Researcher: This site on a DUF2190 family protein from Eubacteriales offers mostly serines, threonines and charged residues, so an antibody Fv must compete with water for it.

The target sequence: MNVNFNGYDENVLTFEASTNLKAAGVPVKMTDDGKVTACTSGDVFCGICLSLGDGYATVQLKGYVTMPAKSKITVGYKKLAAGEGSAVASSTTGREYLVLNSTADSVGFIL

The starting Fv, numbered sequentially along each chain: VH: QVQLVESGPGRVKPSQTLSLTCTVSGDSVSKSRNHWNWIRQPAGKELEWIGRINSEGDTKYNPSLKSRVTISVDRSKNEFSLTLNSVTAADTAVYFCGRLDAERNILYWGQGTLVTVSS VL: AIQMTQSPSTLSASVGDRVTITCRASQDVDEFLAWYQQKPGKAPKLLIYDADNLESGVPTRFSGSGSGTEFTLTISSLQPDDFASYYCQQLYGYYTFGRGTKVEIK

This is the structural model for those sequences.
């Protein structure tokens, strides 16, 4: 794909990070007031952790993101959930997101 | 490899509570990839999904049954359960437990257990 | 709730026939559709998941197609073991099933 959607309408907030959130670049969900934790397979995510440090996570809540995927997901409004290995999967347990592009190993979508 | 076995009473009296347990072997009820389901089929009738629960206790119920249904997980016994209140003859069915693999969108079924609601 | 309209309700066929069963969803269910075979006294057996993926161990004479609102299960050459009831299930919303198709010996 020859277009770049990065920087589109990004909303980023800082949250307290649970001890289970070990790395950036993973889907996260709310676990308490003002606090996020790493998703596990099948979880609905609220955003993607962009950076992690000193017990705090910077989380992208809106805008375009590219995440690992285990297979190609067709474009359009698709149900996505967190998958194994910090990936995103097409899943019956997920929430609808607009998928703009995908390869066998990645998916680009709007949060 | 993964096995699901339903257990509970074969007969329940009207207005009482139906309680079933699904014993899981070969995988964990705590694994988030697995979402745990109950499905039923009255004799010669349509399959009806009752609901599901994830590893964190979040539930989704069939709206037609929601007021009477509770699904729960027992991590220590590696089981999940169904409670259906105020049963009538219409609740007579074969009840199946199921494991949804949320990454593959596959529902794996137990063998089923017949529950008869009669005086 | 998403209604699944399955047709036909009963189908008479001979060994070797090509059999086609359809399901229509009342709204777009994407590819979140499964096909099951069920014999009397048994649990449903998965044949097809995500509309067109054959489950491991299922004979290749079974195939699925469709997306969105219209889906088809095909048995290319019916075998004696295939006389059973067949159900579709959507997994997009609160799960619902077709009413079933009984495939009988002609």
């Amino acid at each position: 794909m020859n277009v770049n959607f990065n920087g589109y309408d990004e909303n980023v907030l800082t949250f307290e990070a649970s001890t289970n959130l070990k790395a950036a670049g993973v889907p996260v969900k709310m676990t308490d007031d003002g606090k996020v934790t790493a998703c596990t397979s099948g979880d609905v995510f609220c955003g993607i952790c962009l950076s992690l440090g000193d017990g705090y996570a910077t989380v992208q809540l809106k805008g375009y993101v590219t995440m690992p995927a285990k297979s190609k997901i067709t474009v359009g409004y698709k149900k996505l959930a967190a998958g194994e290995g910090s990936a995103v999967a097409s899943s019956t347990t997920g929430r609808e997101y607009l998928v703009l592009n995908s390869t066998a190993d990645s998916v680009g979508f709007i949060l | 490899q993964v096995q699901l076995v339903e257990s509970g009473p074969g007969r329940v009296k009207p207005s009482q509570t139906l309680s079933l347990t699904c014993t899981v072997s070969g995988d964990s009820v705590s694994k988030s990839r697995n979402h745990w389901n109950w499905i039923r089929q009255p004799a010669g009738k349509e399959l009806e999904w009752i609901g599901r629960i994830n590893s964190e206790g979040d539930t989704k119920y069939n709206p037609s049954l929601k007021s009477r249904v509770t699904i729960s997980v027992d991590r220590s016994k590696n089981e999940f359960s169904l409670t259906l209140n105020s049963v009538t003859a219409a609740d007579t069915a074969v009840y199946f437990c199921g494991r949804l693999d949320a990454e593959r969108n596959i529902l794996y079924w137990g063998q089923g257990t017949l529950v008869t609601v009669s005086s | 709730a998403i209604q699944m309209t399955q047709s036909p309700s009963t189908l008479s066929a001979s060994v070797g026939d090509r059999v086609t069963i359809t399901c229509r969803a009342s709204q777009d269910v994407d590819e979140f559709l499964a096909w099951y075979q069920q014999k009397p006294g048994k649990a449903p057996k998965l044949l097809i998941y995500d509309a067109d993926n054959l489950e491991s161990g299922v004979p290749t004479r079974f195939s699925g197609s469709g997306s969105g609102t219209e889906f088809t299960l095909t048995i290319s050459s019916l075998q004696p073991d295939d006389f059973a009831s067949y159900y579709c299930q959507q997994l997009y919303g609160y799960y619902t099933f077709g009413r079933g198709t009984k495939v009988e010996i002609k």

Modeller: All structures and outcomes here are computed predictions, with no laboratory measurement behind them.

Researcher: The first trial makes heavy-chain S32→Y, L100→N and E103→N, with light-chain L91→Q. S32 hydrogen-bonds to target T40 and S41, E103 to S41 and E84, and both leucines contact T92. What happens?

Modeller: Predicted binding is far weaker, and no reliable pose emerges. Disturbed hydrogen bonds or lost leucine packing could be responsible.

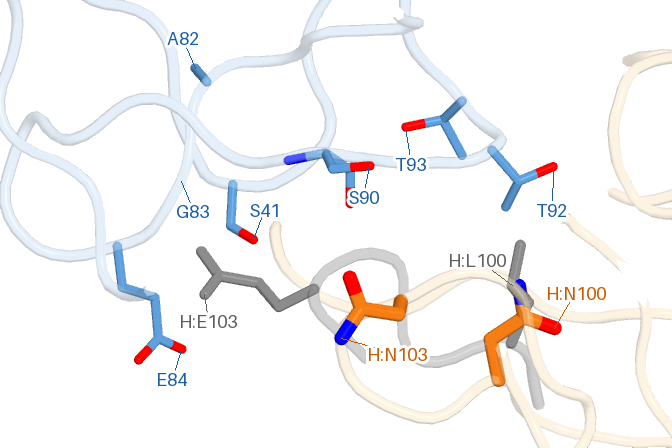
Heavy-chain E103→N and L100→N are overlaid on the reference pose near target S41, E84 and T92, with old side chains gray, new ones orange and target residues blue. Here and below, any dashes link polar atoms that lie close in one sampled model; the text goes by what most predictions agree on, which may be fewer bonds.

Researcher: What about heavy-chain R33→Y, H35→Y and E103→K? R33 and E103 both contact target S41 and E84, while H35 rests against T93.

Modeller: This is a much poorer predicted binder, with uncertain placement. Losing the arginine's salt bridge to target E84 may contribute, but no substitution is isolated.

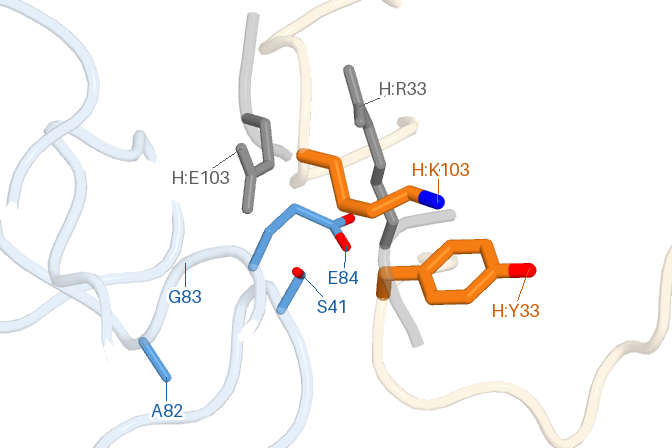
Heavy-chain E103→K and R33→Y appear near target S41 and E84.

Researcher: Next come heavy-chain E56→R and N105→T, with light-chain Y95→L. E56 pairs with target K29, N105 hydrogen-bonds to the S90 and T92 backbone, and Y95 to T92.

Modeller: The modelled interface deteriorates sharply, leaving no dependable pose. Threonine may fall short of the backbone that asparagine reaches, though the other substitutions could matter equally.

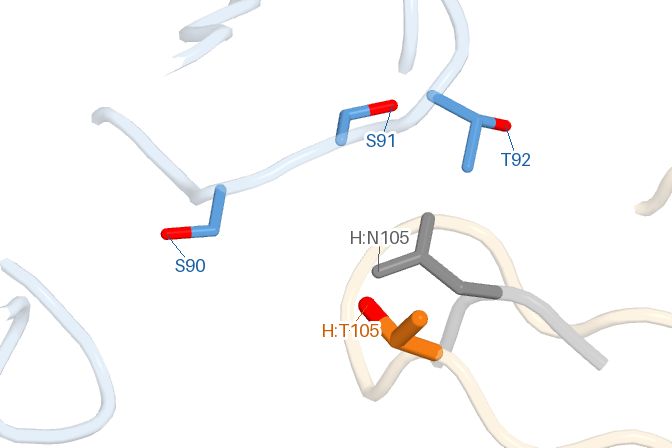
Heavy-chain N105→T appears beside target S90, S91 and T92.

Researcher: And heavy-chain L107→F with light-chain E31→P and F32→Y? L107 has no lasting contact, E31 grazes target K78, and F32 lies against K79, S91 and T92.

Modeller: Predicted binding is stronger, so this replaces the start as the reference. Light-chain Y32 hydrogen-bonds to target S90 and the K79 backbone, and light-chain P31 packs against K78. Heavy-chain F107 stays out of contact. The gains apparently outweigh losing the light-chain D30 salt bridge and Y95 hydrogen bond.

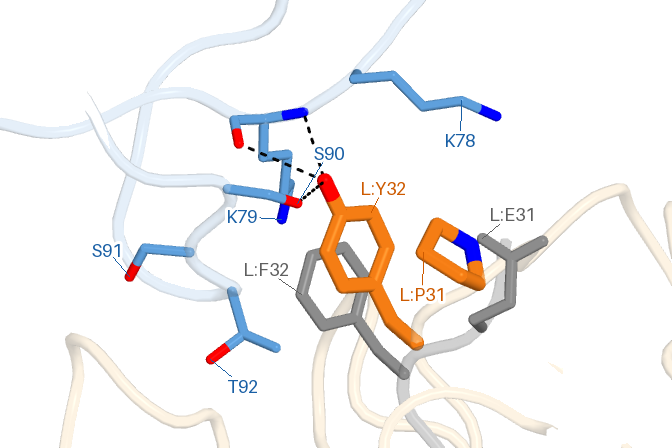
Light-chain F32→Y and E31→P appear near target K78, K79 and S90.

Researcher: How do heavy-chain A102→G and E103→K fare? In CDR-H3, A102 touches target T93 and bonds through its backbone to S91, while E103 sits near E84.

Modeller: The modelled interface improves, and both carry forward. The pose shifts: G102 keeps the backbone bond, K103 packs against target S41, and heavy-chain S32 and R33 lose their hydrogen bonds to that serine. Relieving repulsion from target E84 may help, as may the room glycine leaves. E103→K also occurs in an unfavorable combination above, so context seems to matter.

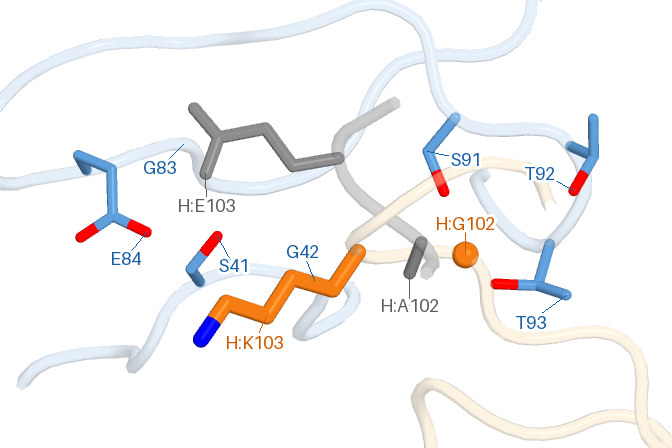
Heavy-chain E103→K and A102→G appear near target S41, E84 and S91.

Researcher: What of heavy-chain R33→Y and R104→K? R33 now touches target G42 and bonds through its backbone to T93; R104 makes no consistent contact.

Modeller: Predicted binding is essentially unchanged, and the reference stays. Y33 keeps both contacts, which apparently do not require arginine, and K104 adds none.

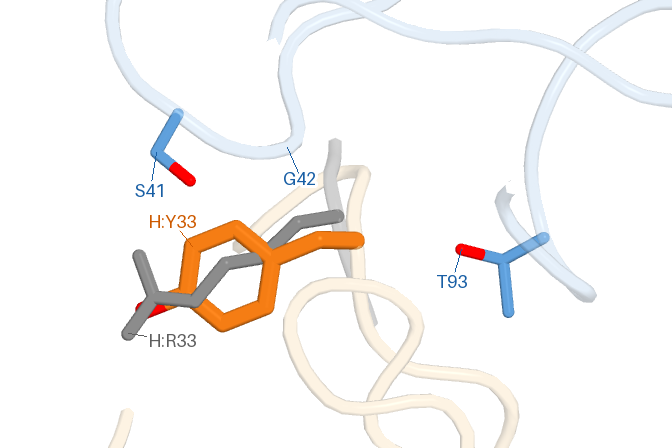
Heavy-chain R33→Y appears beside target G42 and T93.

Researcher: Heavy-chain R33→Y returns with H35→Y, plus light-chain G93→D and Y94→H. H35 touches target T93, G93 brushes K79, and Y94 has no stable partner.

Modeller: This is a better predicted binder and becomes the reference. Heavy-chain Y35 packs against target T93 and hydrogen-bonds to its backbone, while heavy-chain Y33 retains only the G42 contact. The light-chain substitutions add no contacts of their own. Y35's longer reach is a plausible explanation, though it is not tested alone.

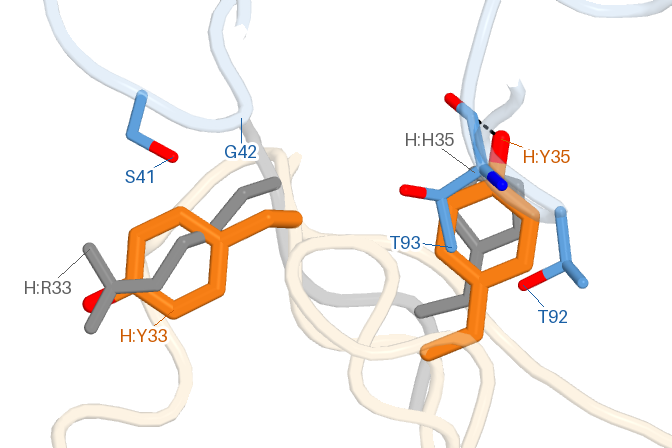
Heavy-chain R33→Y and H35→Y appear near target G42 and T93.

Researcher: Consider heavy-chain N105→Y with light-chain P31→H and Y32→Q. All three old residues contact the target's S90–T92 stretch.

Modeller: The combination is computed to be highly unfavorable, without a trustworthy pose. It probably disrupts both asparagine's backbone bonds and the light-chain ring's packing.

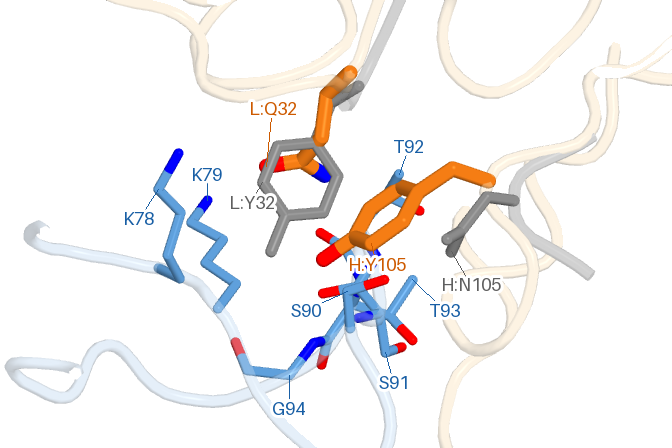
Light-chain Y32→Q and heavy-chain N105→Y are overlaid on the reference pose near target K79 and S90–T92.

Researcher: Then heavy-chain Y33→L and L100→D, with light-chain D28→E and L91→F? Y33 touches target G42, L100 covers T92 and T93, D28 pairs with K78, and L91 grazes T92.

Modeller: Predicted binding is much weaker, and placement is unresolved. Burying aspartate's charge against the threonines is one possible cost.

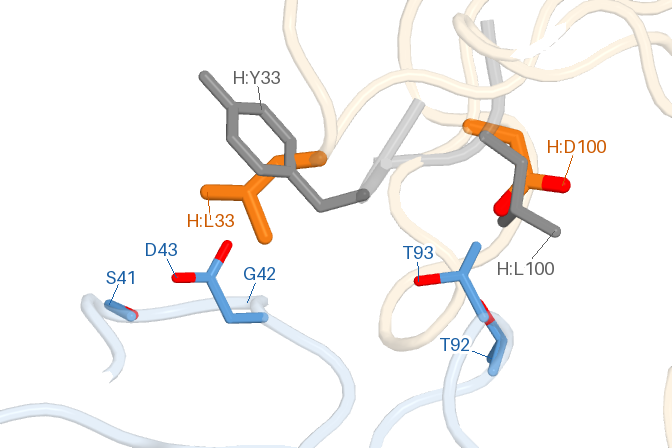
Heavy-chain Y33→L and L100→D are overlaid on the reference pose near target G42, T92 and T93.

Researcher: What follows from heavy-chain G102→R with light-chain Y32→F and D93→N? G102 bonds to target S91, Y32 spans K79 and S90–T92, and D93 skims K79.

Modeller: The modelled interface deteriorates greatly. The Fv sits differently, and none of the new residues holds a contact. Arginine may not fit where glycine sits.

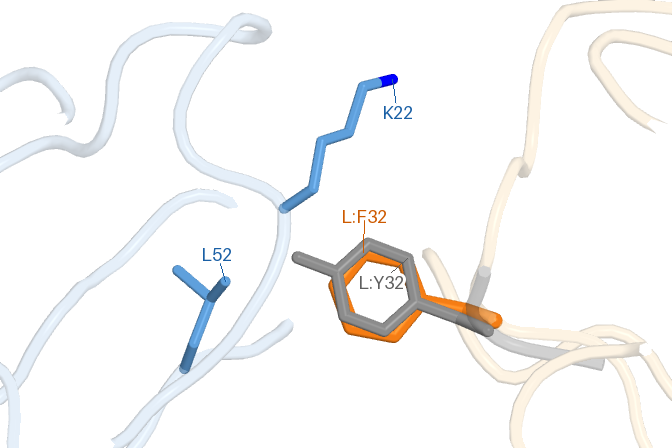
Light-chain Y32→F appears near target K22 and L52, with the old binder overlaid on the new pose.

Researcher: Suppose heavy-chain G102→A and K103→E accompany light-chain Y32→F and D93→G. These restore starting residues at contacts with target S91, S41 and K79.

Modeller: That gives a far poorer predicted binder with no settled pose. Renewed repulsion from target E84 and crowding by alanine are possible causes.

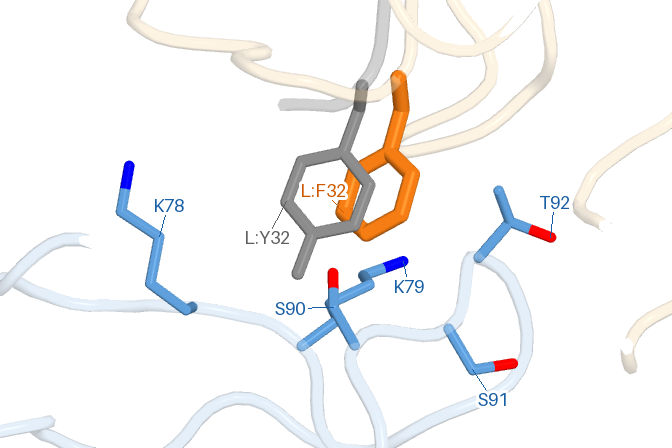
Light-chain Y32→F appears beside target K79 and S90–T92.

Researcher: And heavy-chain Y33→S with light-chain Y32→S? The former ring touches target G42, the latter K79 and S90–T92.

Modeller: The pair is computed to be strongly unfavorable, and its contacts cannot be read reliably. Serine keeps a hydroxyl but presumably cannot replace the lost packing.

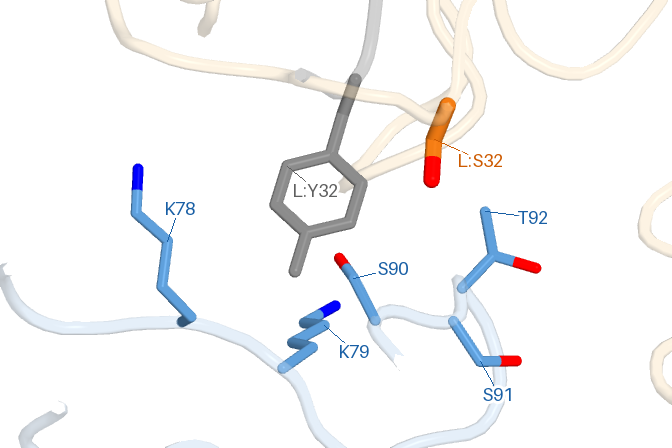
Light-chain Y32→S appears beside target K79 and S90–T92.

Researcher: How about heavy-chain S32→P with light-chain D28→Y and P31→M? S32 lightly touches target G42, D43 and T93, D28 pairs with K78, and P31 meets S90.

Modeller: Predicted binding is far weaker, with no convincing pose. The lost salt bridge may matter, and adding or removing proline could reshape the loops.

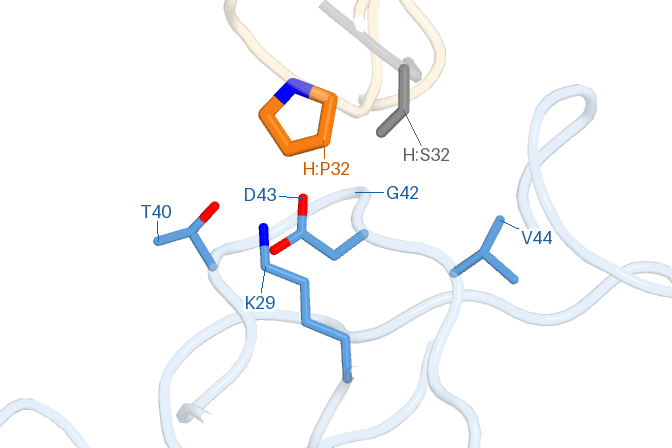
Heavy-chain S32→P appears near target T40, G42 and D43.

Researcher: What do heavy-chain Y35→H and G102→A do? Y35 hydrogen-bonds to the target T93 backbone, and G102 to S91.

Modeller: The modelled interface deteriorates severely. H35 still touches target T93 but lacks the hydrogen bond. A102 keeps its backbone bond and meets T93, which heavy-chain L100 no longer touches. The missing bond, the added methyl or both may be responsible.

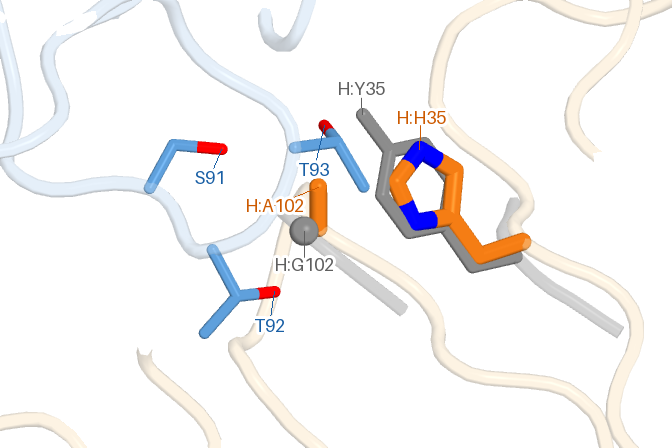
Heavy-chain G102→A and Y35→H appear beside target S91–T93.

Researcher: And heavy-chain Y33→P with light-chain Y32→F? Y33 rests on target G42, while Y32 bonds to the K79 backbone and covers S90–T92.

Modeller: Predicted binding holds about level, so the reference stays. P33 still touches target G42, and F32 keeps the packing without the hydrogen bond. This suggests that the light-chain ring matters more than its hydroxyl.

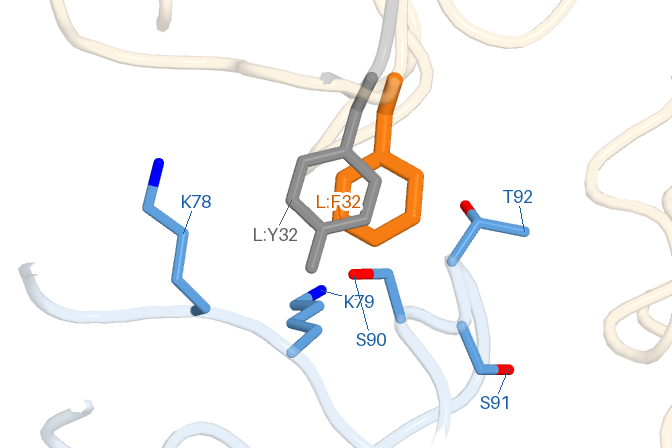
Light-chain Y32→F appears against target K79 and S90–T92.

Researcher: Which design is best overall?

Modeller: The reference from the seventh trial, a far better predicted binder than the start. It carries heavy-chain R33→Y, H35→Y, A102→G, E103→K and L107→F, with light-chain E31→P, F32→Y, G93→D and Y94→H.

Its sequence: VH: QVQLVESGPGRVKPSQTLSLTCTVSGDSVSKSYNYWNWIRQPAGKELEWIGRINSEGDTKYNPSLKSRVTISVDRSKNEFSLTLNSVTAADTAVYFCGRLDGKRNIFYWGQGTLVTVSS VL: AIQMTQSPSTLSASVGDRVTITCRASQDVDPYLAWYQQKPGKAPKLLIYDADNLESGVPTRFSGSGSGTEFTLTISSLQPDDFASYYCQQLYDHYTFGRGTKVEIK

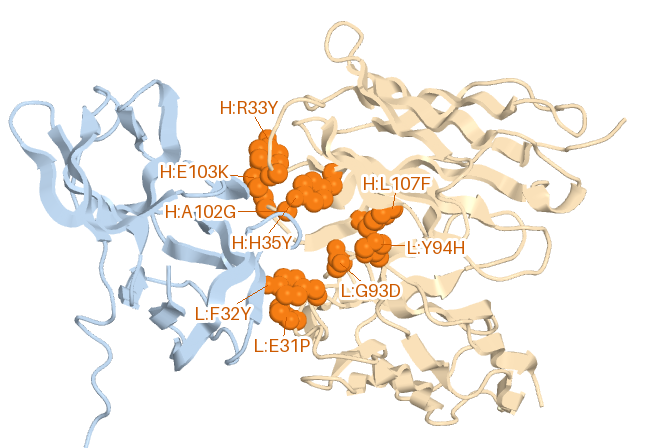
The final complex shows the target in pale blue, the binder in pale orange and the side chains that differ from the start as orange spheres.

Researcher: What does this target want from a binder?

Modeller: The predictions favor close packing and backbone hydrogen bonds around target S90–T93. The heavy chain supplies these through a long hydrogen-bonding ring at Y35, nonpolar L100, tiny G102 and the N105 amide. The light chain contributes an aromatic ring at position 32, compact P31, acidic D28 against target K78, and Y92 against target K79 and E96. Heavy-chain position 33 is more tolerant, accepting arginine, tyrosine or proline.

They argue against charge at heavy-chain 100, bulk at 102, an acid at 103 near target E84, replacing heavy-chain N105, and removing the ring at light-chain 32. Because the substitutions come in groups, each of these preferences remains an inference.